User: The target is bacteriohemerythrin from Variovorax.

Target sequence: MGSATSTSAAFAWTDDLRLGWAPMDAIHEEFVELVRSLLSALPEEISEKLQAIRTHTEQHFAEEERWMDESGFPARSCHAEEHAAVLASMAGVTRKVAAGHVEAARDLARALIDWFPSHAGYLDSALAQWLCKQHLGGQPVVLRRSIAAPSQLTPETLGIQAC

Starting nanobody, numbered sequentially: QVQLQESGGGLVQAGGSLRLSCAASGRIDVIFNVGWFRQAPGKEREFVAAVNLISGNTYYADSVKGRFTISRDNAKNTVFLQMNSLKPEDTAVYYCAGLRNLVVSRSDEDYDYWGKGTQVTVSS

Here is the predicted structure of the unmutated complex.
């Protein structure tokens, strides 16, 4: 039988999703709220809410890619490829909704709920730590408190996957 | 850039079982769904089953529900199709396909990568 045990855990912004780079955390909080809004949308609200999350996600990914470019982030290519695949998914769902298949929008919201914590926990977390290190270099600064980190930030300690 | 290779096809008597495998290699990090499709001679290619590689959710064509099971081995980047209670009508070339989209599709036109197919023949 198909998996009936996929849990719809309450998808809400919590401190567990915070990565420690304030501009990224702000964008992620907005993303989480937009996904929740799309999941609970009435049928007549779906087109508008789908466009809102699509616009936000385009800006969200463009900002992260700008940060990767400006900071020389080592895993840029894999990160950007995943971004492109997610945007392509949203474009496809937009076309299905326009053709009358409005249920595809909720399927997208559920897929984003499943996807985001893994993406954030591995790929975005690595970028956030990279950015914090670069901004805190040079002058005496206090790294924002987090779980005790390894003594050195490297692609391995940040969970960066080879492309 | 993504390679899919099916295996496990063959000849089997009605009522028998086969297990198909789909091994994926290359840039597989953006393949969010894997589907199985089949095509019998003179017929259109049709959806059989799919699995979402993030959630583990599975999807089946009505004609195979209860008889076929799709699963994956995360360690080996392999998706399996266990086919039980096979009927002559299941005779077809079975194709593994990869989908770059987060939302599963039953339409072969949406899938981005295709294997070469493996023949399954069910004799009476």
């Amino acid at each position: 039988m198909g998996s009936a045990t996929s849990t719809s855990a309450a998808f809400a912004w919590t401190d567990d999703l915070r990565l420690g780079w304030a501009p990224m955390d702000a964008i992620h909080e907005e993303f989480v709220e937009l996904v929740r809004s799309l999941l609970s949308a009435l049928p007549e609200e779906i087109s508008e809410k789908l466009q809102a999350i699509r616009t936000h996600t385009e800006q969200h990914f463009a900002e992260e890619e700008r940060w990767m470019d400006e900071s020389g982030f080592p895993a840029r290519s894999c990160h950007a490829e995943e971004h492109a695949a997610v945007l392509a998914s949203m474009a496809g769902v937009t076309r299905k909704v326009a053709a009358g298949h409005v249920e595809a929008a909720r399927d997208l919201a559920r897929a984003l709920i499943d996807w985001f914590p893994s993406h954030a926990g591995y790929l975005d977390s690595a970028l956030a730590q990279w950015l914090c290190k670069q901004h805190l270099g040079g002058q005496p600064v206090v790294l924002r408190r987090s779980i005790a980190a390894p003594s050195q930030l490297t692609p391995e300690t940040l969970g960066i996957q080879a492309c | 850039q993504v390679q899919l290779q099916e295996s496990g096809g063959g000849l089997v008597q009605a009522g028998g079982s086969l297990r198909l495998s789909c091994a994926a290699s290359g840039r597989i990090d953006v393949i969010f769904n894997v589907g199985w499709f089949r095509q019998a001679p003179g017929k259109e290619r049709e959806f059989v089953a799919a699995v979402n590689l993030i959630s583990g959710n599975t999807y089946y064509a009505d004609s195979v529900k209860g008889r076929f099971t799709i699963s994956r081995d995360n360690a080996k980047n392999t998706v399996f199709l266990q086919m039980n209670s096979l009927k002559p009508e299941d005779t077809a070339v079975y194709y593994c396909a990869g989908l770059r989209n987060l939302v599963v599709s039953r339409s072969d036109e949406d899938y981005d990568y295709w294997g070469k197919g493996t023949q399954v023949t069910v004799s009476s």

Expert: All structures and binding effects here are computed predictions; none come from measurements.

User: The first trial is V34F, at a CDR1 position with no steady target contact. Does it enhance binding?

Expert: No, predicted binding is essentially unaltered, so the starting design remains the reference. F34 makes no steady contact either. Nearby, the binder's F32 gains the target's E82 and W115 while its V30 loses the target's A85, shifts that may offset each other.

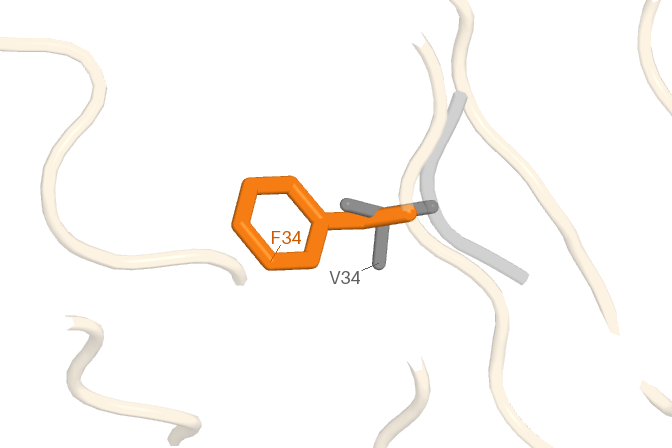
V34F, with no target residue close enough to draw; close-ups show old side chains in gray, new ones in orange and target residues in blue. Only one of the repeated predictions is pictured each time, with dashes for its possible hydrogen bonds; the text follows the consensus of the predictions, so the two can differ.

User: F32 in CDR1 rests against the target's A85. Would F32L tighten or loosen the grip?

Expert: Loosen it greatly, by prediction, leaving no reliable pose. Leucine is also hydrophobic, so the broad, flat ring probably matters, either for covering the helix surface or for shaping the loop.

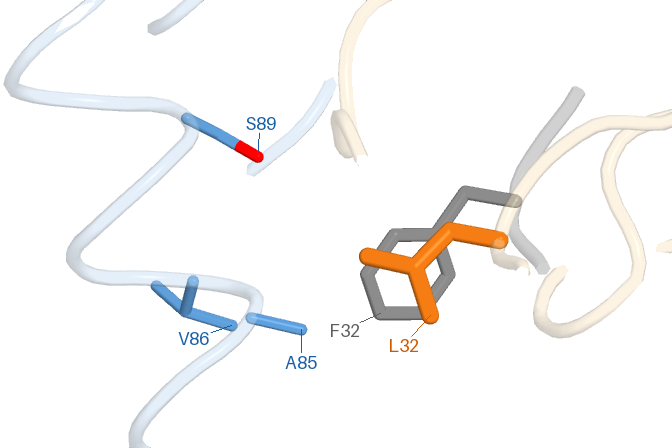
F32L beside the target's A85, V86 and S89.

User: In CDR1, I28 has no steady contact and V30 lies against the target's E81, E82 and A85. I54 in CDR2 meets the target's D114. How does I28T+V30I+I54V compare with the reference?

Expert: It is predicted to bind more weakly. T28 stays off the target, I30 keeps only E81, V54 still meets D114, and the binder's F32 gains E82. The reduced packing at position 30 may be responsible, but the three changes are not separated here.

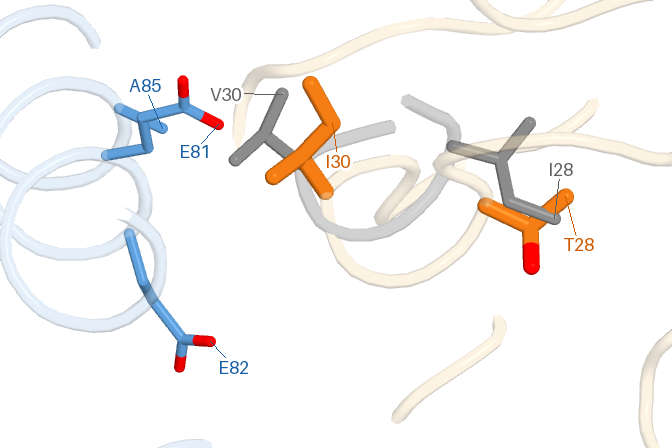
V30I and I28T with the target's E81, E82 and A85.

User: Does I28T alone, at that noncontacting position, enhance binding?

Expert: No, computed binding is about the same, and the reference stands. T28 has no steady contact, so a small polar residue seems tolerated. That points to V30I, I54V or the combination as the source of the previous loss.

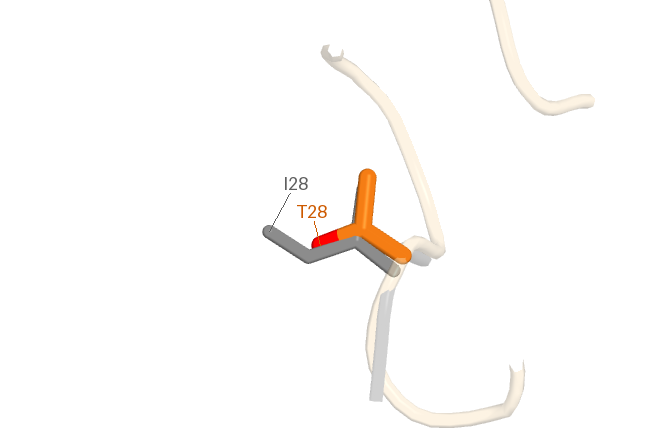
I28T, with no target residue near enough to show.

User: S55 in CDR2 sits against the target's D114. Would S55Y tighten or loosen the grip?

Expert: Loosen it sharply, with no dependable pose predicted. Serine is small and polar, which suits a close approach to an aspartate, and a tyrosine ring probably lacks room there.

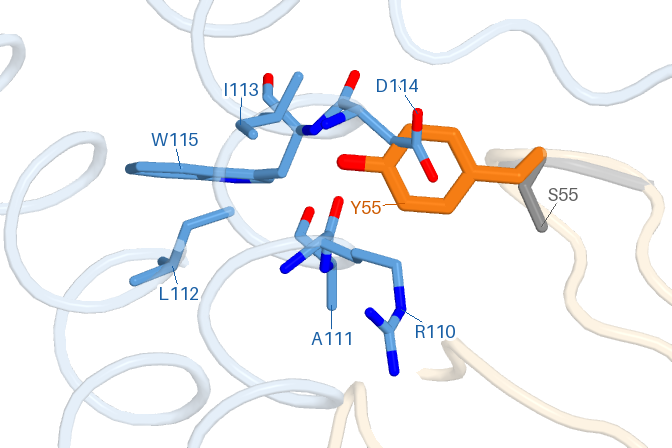
S55Y, laid onto the earlier design's pose, beside the target's R110 through W115.

User: V30 touches the target's E81, E82 and A85, I31 has no steady contact, and N57 in CDR2 grazes the target's S3. Describe how V30I+I31L+N57S binds.

Expert: More weakly than the reference, in the prediction. I30 again keeps only E81, L31 makes no steady contact, and S57 brushes the target's D114, which the binder's I54 loses. Both trials containing V30I lose ground, suggesting that valine fits this helix better, though neither isolates it.

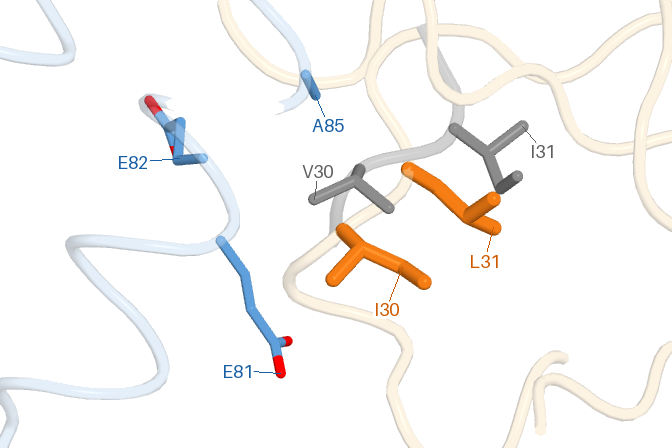
V30I and I31L near the target's E81, E82 and A85.

User: T58 in CDR2 has no steady hold on the target. Does T58V enhance binding?

Expert: No, modelled binding hardly moves, and the change is not kept. V58 also lacks a steady contact. Swapping a hydroxyl for a methyl preserves the shape, which probably explains the indifference.

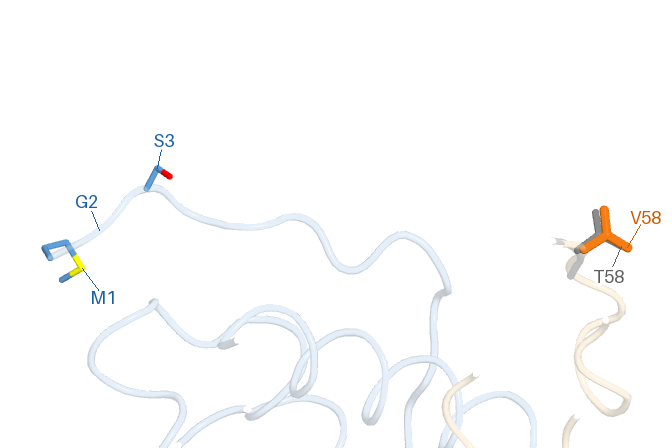
T58V with the target's M1, G2 and S3.

User: V103 in CDR3 lies against the target's D107 and L108. Would V103F tighten or loosen the grip?

Expert: The prediction is a much looser grip and no trustworthy pose. A compact branched side chain can nestle against this helix, whereas phenylalanine is probably too large.

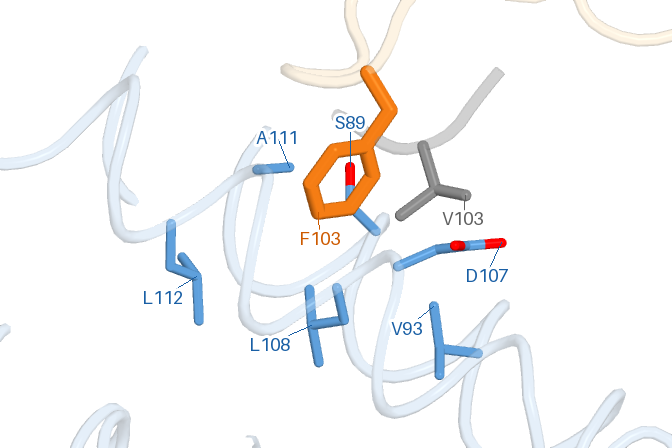
V103F among the target's V93, D107, L108 and A111.

User: S105 in CDR3 makes no steady contact. How does S105K compare with the reference?

Expert: It is expected to bind more weakly, and in a different pose. K105 finds no steady partner, so the contacts do not explain the loss. Its length or positive charge may disfavor the original arrangement.

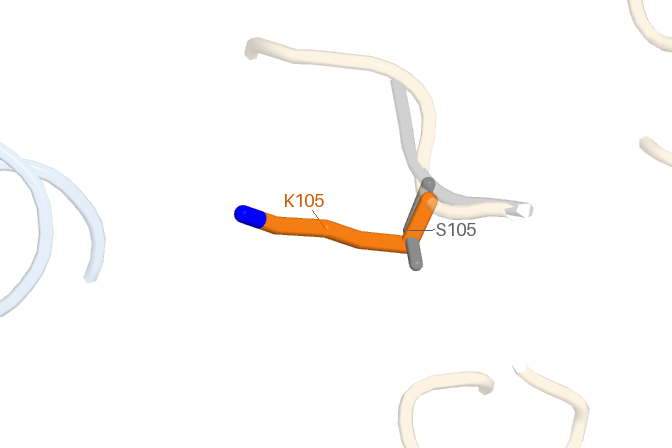
S105K, with the old binder laid onto the new pose and no target residue close enough to draw.

User: L102 in CDR3 contacts the target's V86, S89, L112 and W115, and its backbone hydrogen-bonds to S89. Does L102M enhance binding?

Expert: No, it reduces predicted binding. M102 keeps those contacts and adds the target's A111, but the pose shifts, and the binder's R100 gains a backbone hydrogen bond to S89. Extra contacts need not mean a better fit: this largely hydrophobic patch may prefer a branched side chain to flexible methionine.

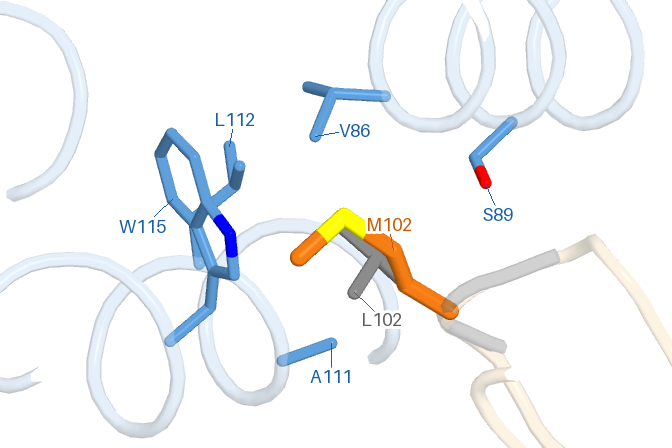
L102M against the target's V86, S89, A111, L112 and W115.

User: S55 meets the target's D114, while in CDR3, N101 meets the target's S89 and V104 has no steady contact. Would S55A+N101I+V104A tighten or loosen the grip?

Expert: Loosen it severely, as modelled, and no convincing pose emerges. S55A and N101I both remove polar groups beside polar target residues, and V104A could alter the loop's shape. The blame cannot be assigned to any one of them.

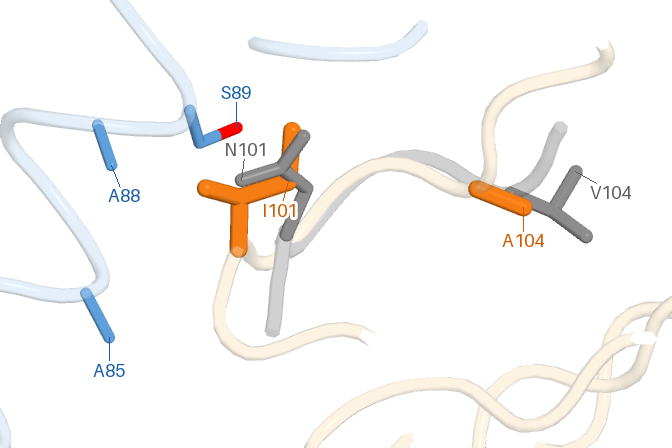
N101I and V104A near the target's A85, A88 and S89.

User: R100 in CDR3 only skims the target's E81, A85 and S89. Describe how R100E binds.

Expert: Far more weakly than the reference, by prediction. E100 still skims A85 and S89, but no longer E81. Reversing the charge near the target's acidic E81 and E82 probably turns attraction into repulsion, which can act without close packing.

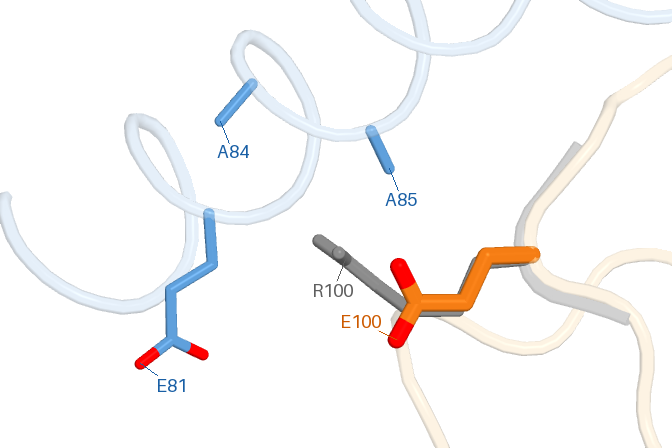
R100E with the target's E81, A84 and A85.

User: N57 grazes the target's S3, L102 covers its V86, S89, L112 and W115, and V103 meets its D107 and L108. Does N57D+L102I+V103I enhance binding?

Expert: No, predicted binding is roughly unaltered, so the reference stays. D57 brings a like charge near the target's D114. I102 trades W115 for A111 and keeps the backbone bond to S89, while I103 retains valine's partners. The binder's F32 gains E82 and its V30 loses A85. Both isoleucines seem tolerated, though gains and losses could be cancelling.

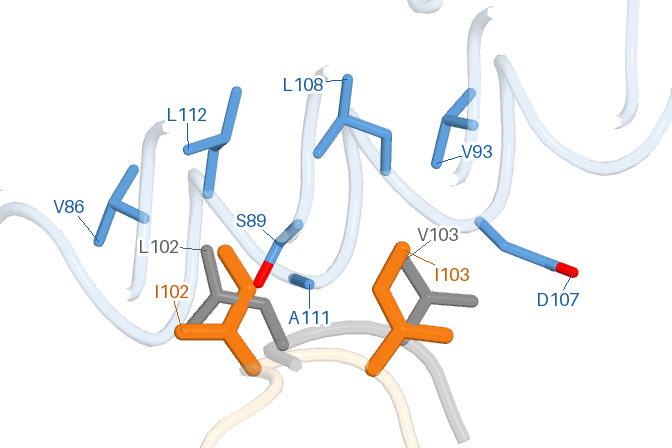
L102I and V103I with the target's V86, S89, D107, L108, A111 and L112.

User: Would S105R, replacing that serine with no steady contact, tighten or loosen the grip?

Expert: Loosen it drastically, with no credible pose computed. Lysine and arginine both fare badly here, so a long cationic side chain seems unsuitable, perhaps because the target's K96 is nearby.

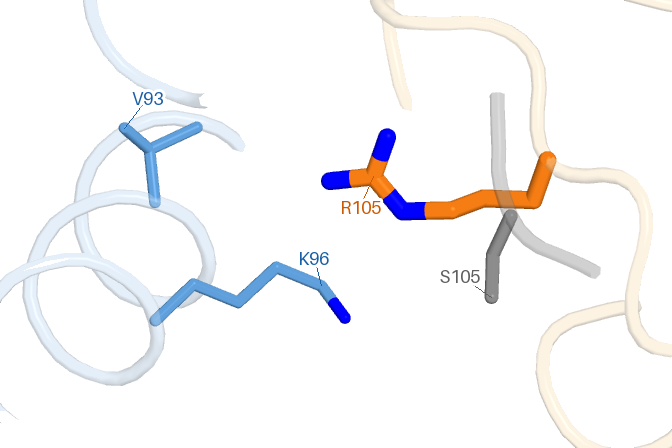
S105R near the target's V93 and K96.

User: I28 and I31 have no steady contacts, and V103 touches the target's D107 and L108. How does I28T+I31L+V103I compare with the reference?

Expert: It is predicted to bind more tightly and becomes the new reference. T28 and L31 stay off the target, and I103 keeps only D107. Elsewhere, the binder's R27 gains a hydrogen bond to the target's S77, F32 reaches V86, and L102 loses L112. CDR1 may be settling better against its helix. I28T alone is about neutral and the other changes are never isolated, so the credit belongs to the set.

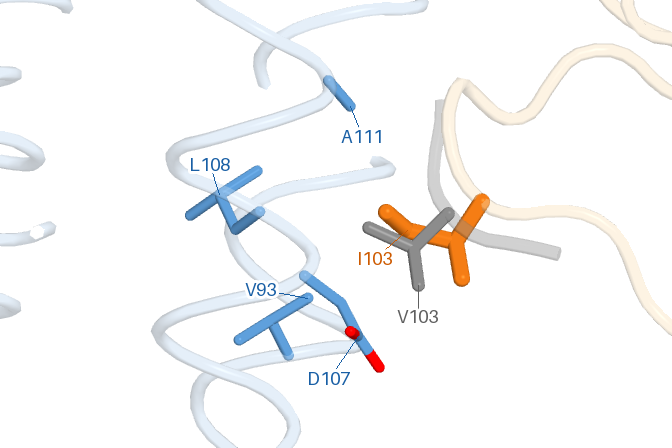
V103I beside the target's V93, D107, L108 and A111.

User: R27 in CDR1 now hydrogen-bonds to the target's S77 and forms a salt bridge with its E81. S55 meets the target's D114, and L102 its V86, S89 and W115. Does R27E+S55L+L102I enhance binding?

Expert: No, it greatly reduces predicted binding and leaves no reliable pose. R27E replaces the salt bridge partner with a like charge, and S55L puts hydrophobic bulk beside an aspartate. Both are likelier culprits than L102I, which appears in an earlier neutral combination, but this trial cannot separate them.

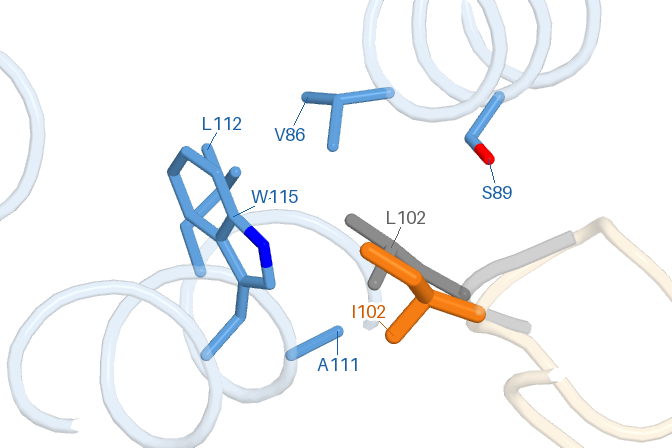
L102I, laid onto the earlier design's pose, with the target's V86, S89, A111, L112 and W115.

User: D29 in CDR1 sits close to the target's E82, which is also negative. Would D29S tighten or loosen the grip?

Expert: Tighten it, according to the prediction, and the change is kept. S29 lightly touches the target's C78 and E82, and the binder's R27 now also rests against C78. Removing the charge probably relieves repulsion and lets the loop settle against the acidic helix.

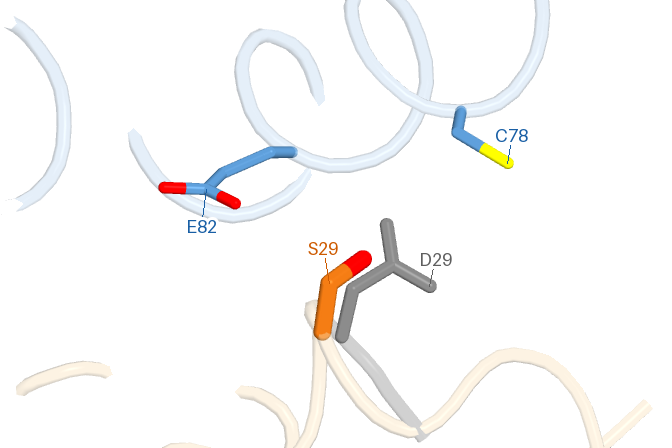
D29S beside the target's C78 and E82.

User: Which design is best overall?

Expert: The one carrying I28T+D29S+I31L+V103I. It is predicted to bind far better than the start, with a confidently modelled interface.

Its sequence is: QVQLQESGGGLVQAGGSLRLSCAASGRTSVLFNVGWFRQAPGKEREFVAAVNLISGNTYYADSVKGRFTISRDNAKNTVFLQMNSLKPEDTAVYYCAGLRNLIVSRSDEDYDYWGKGTQVTVSS

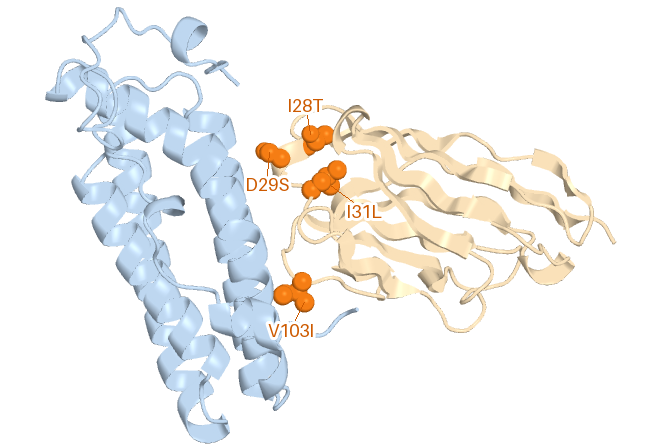
The whole final complex, with the target pale blue, the binder pale orange and side chains that differ from the start as orange spheres.

User: What does this target want from a binder?

Expert: The predictions favor a binder that respects the charge of a helical surface and fits it closely. Near the target's acidic E81 and E82, they favor arginine at binder positions 27 and 100 and a neutral serine at 29. V30 lies against those glutamates, and the aromatic F32 covers the target's E82, A85 and V86.

In CDR3, they favor a branched hydrophobic residue at 102, with leucine meeting the target's V86 and W115 and its backbone bonding to S89. Polar N101 also hydrogen-bonds to S89, and isoleucine or valine at 103 meets the target's D107. In CDR2, I54 lies against the target's D114 and W115, with the small S55 beside D114.

They disfavor negative charge facing the glutamates, loss of the ring at 32, large rings at 55 or 103, methionine at 102, and lysine or arginine at 105.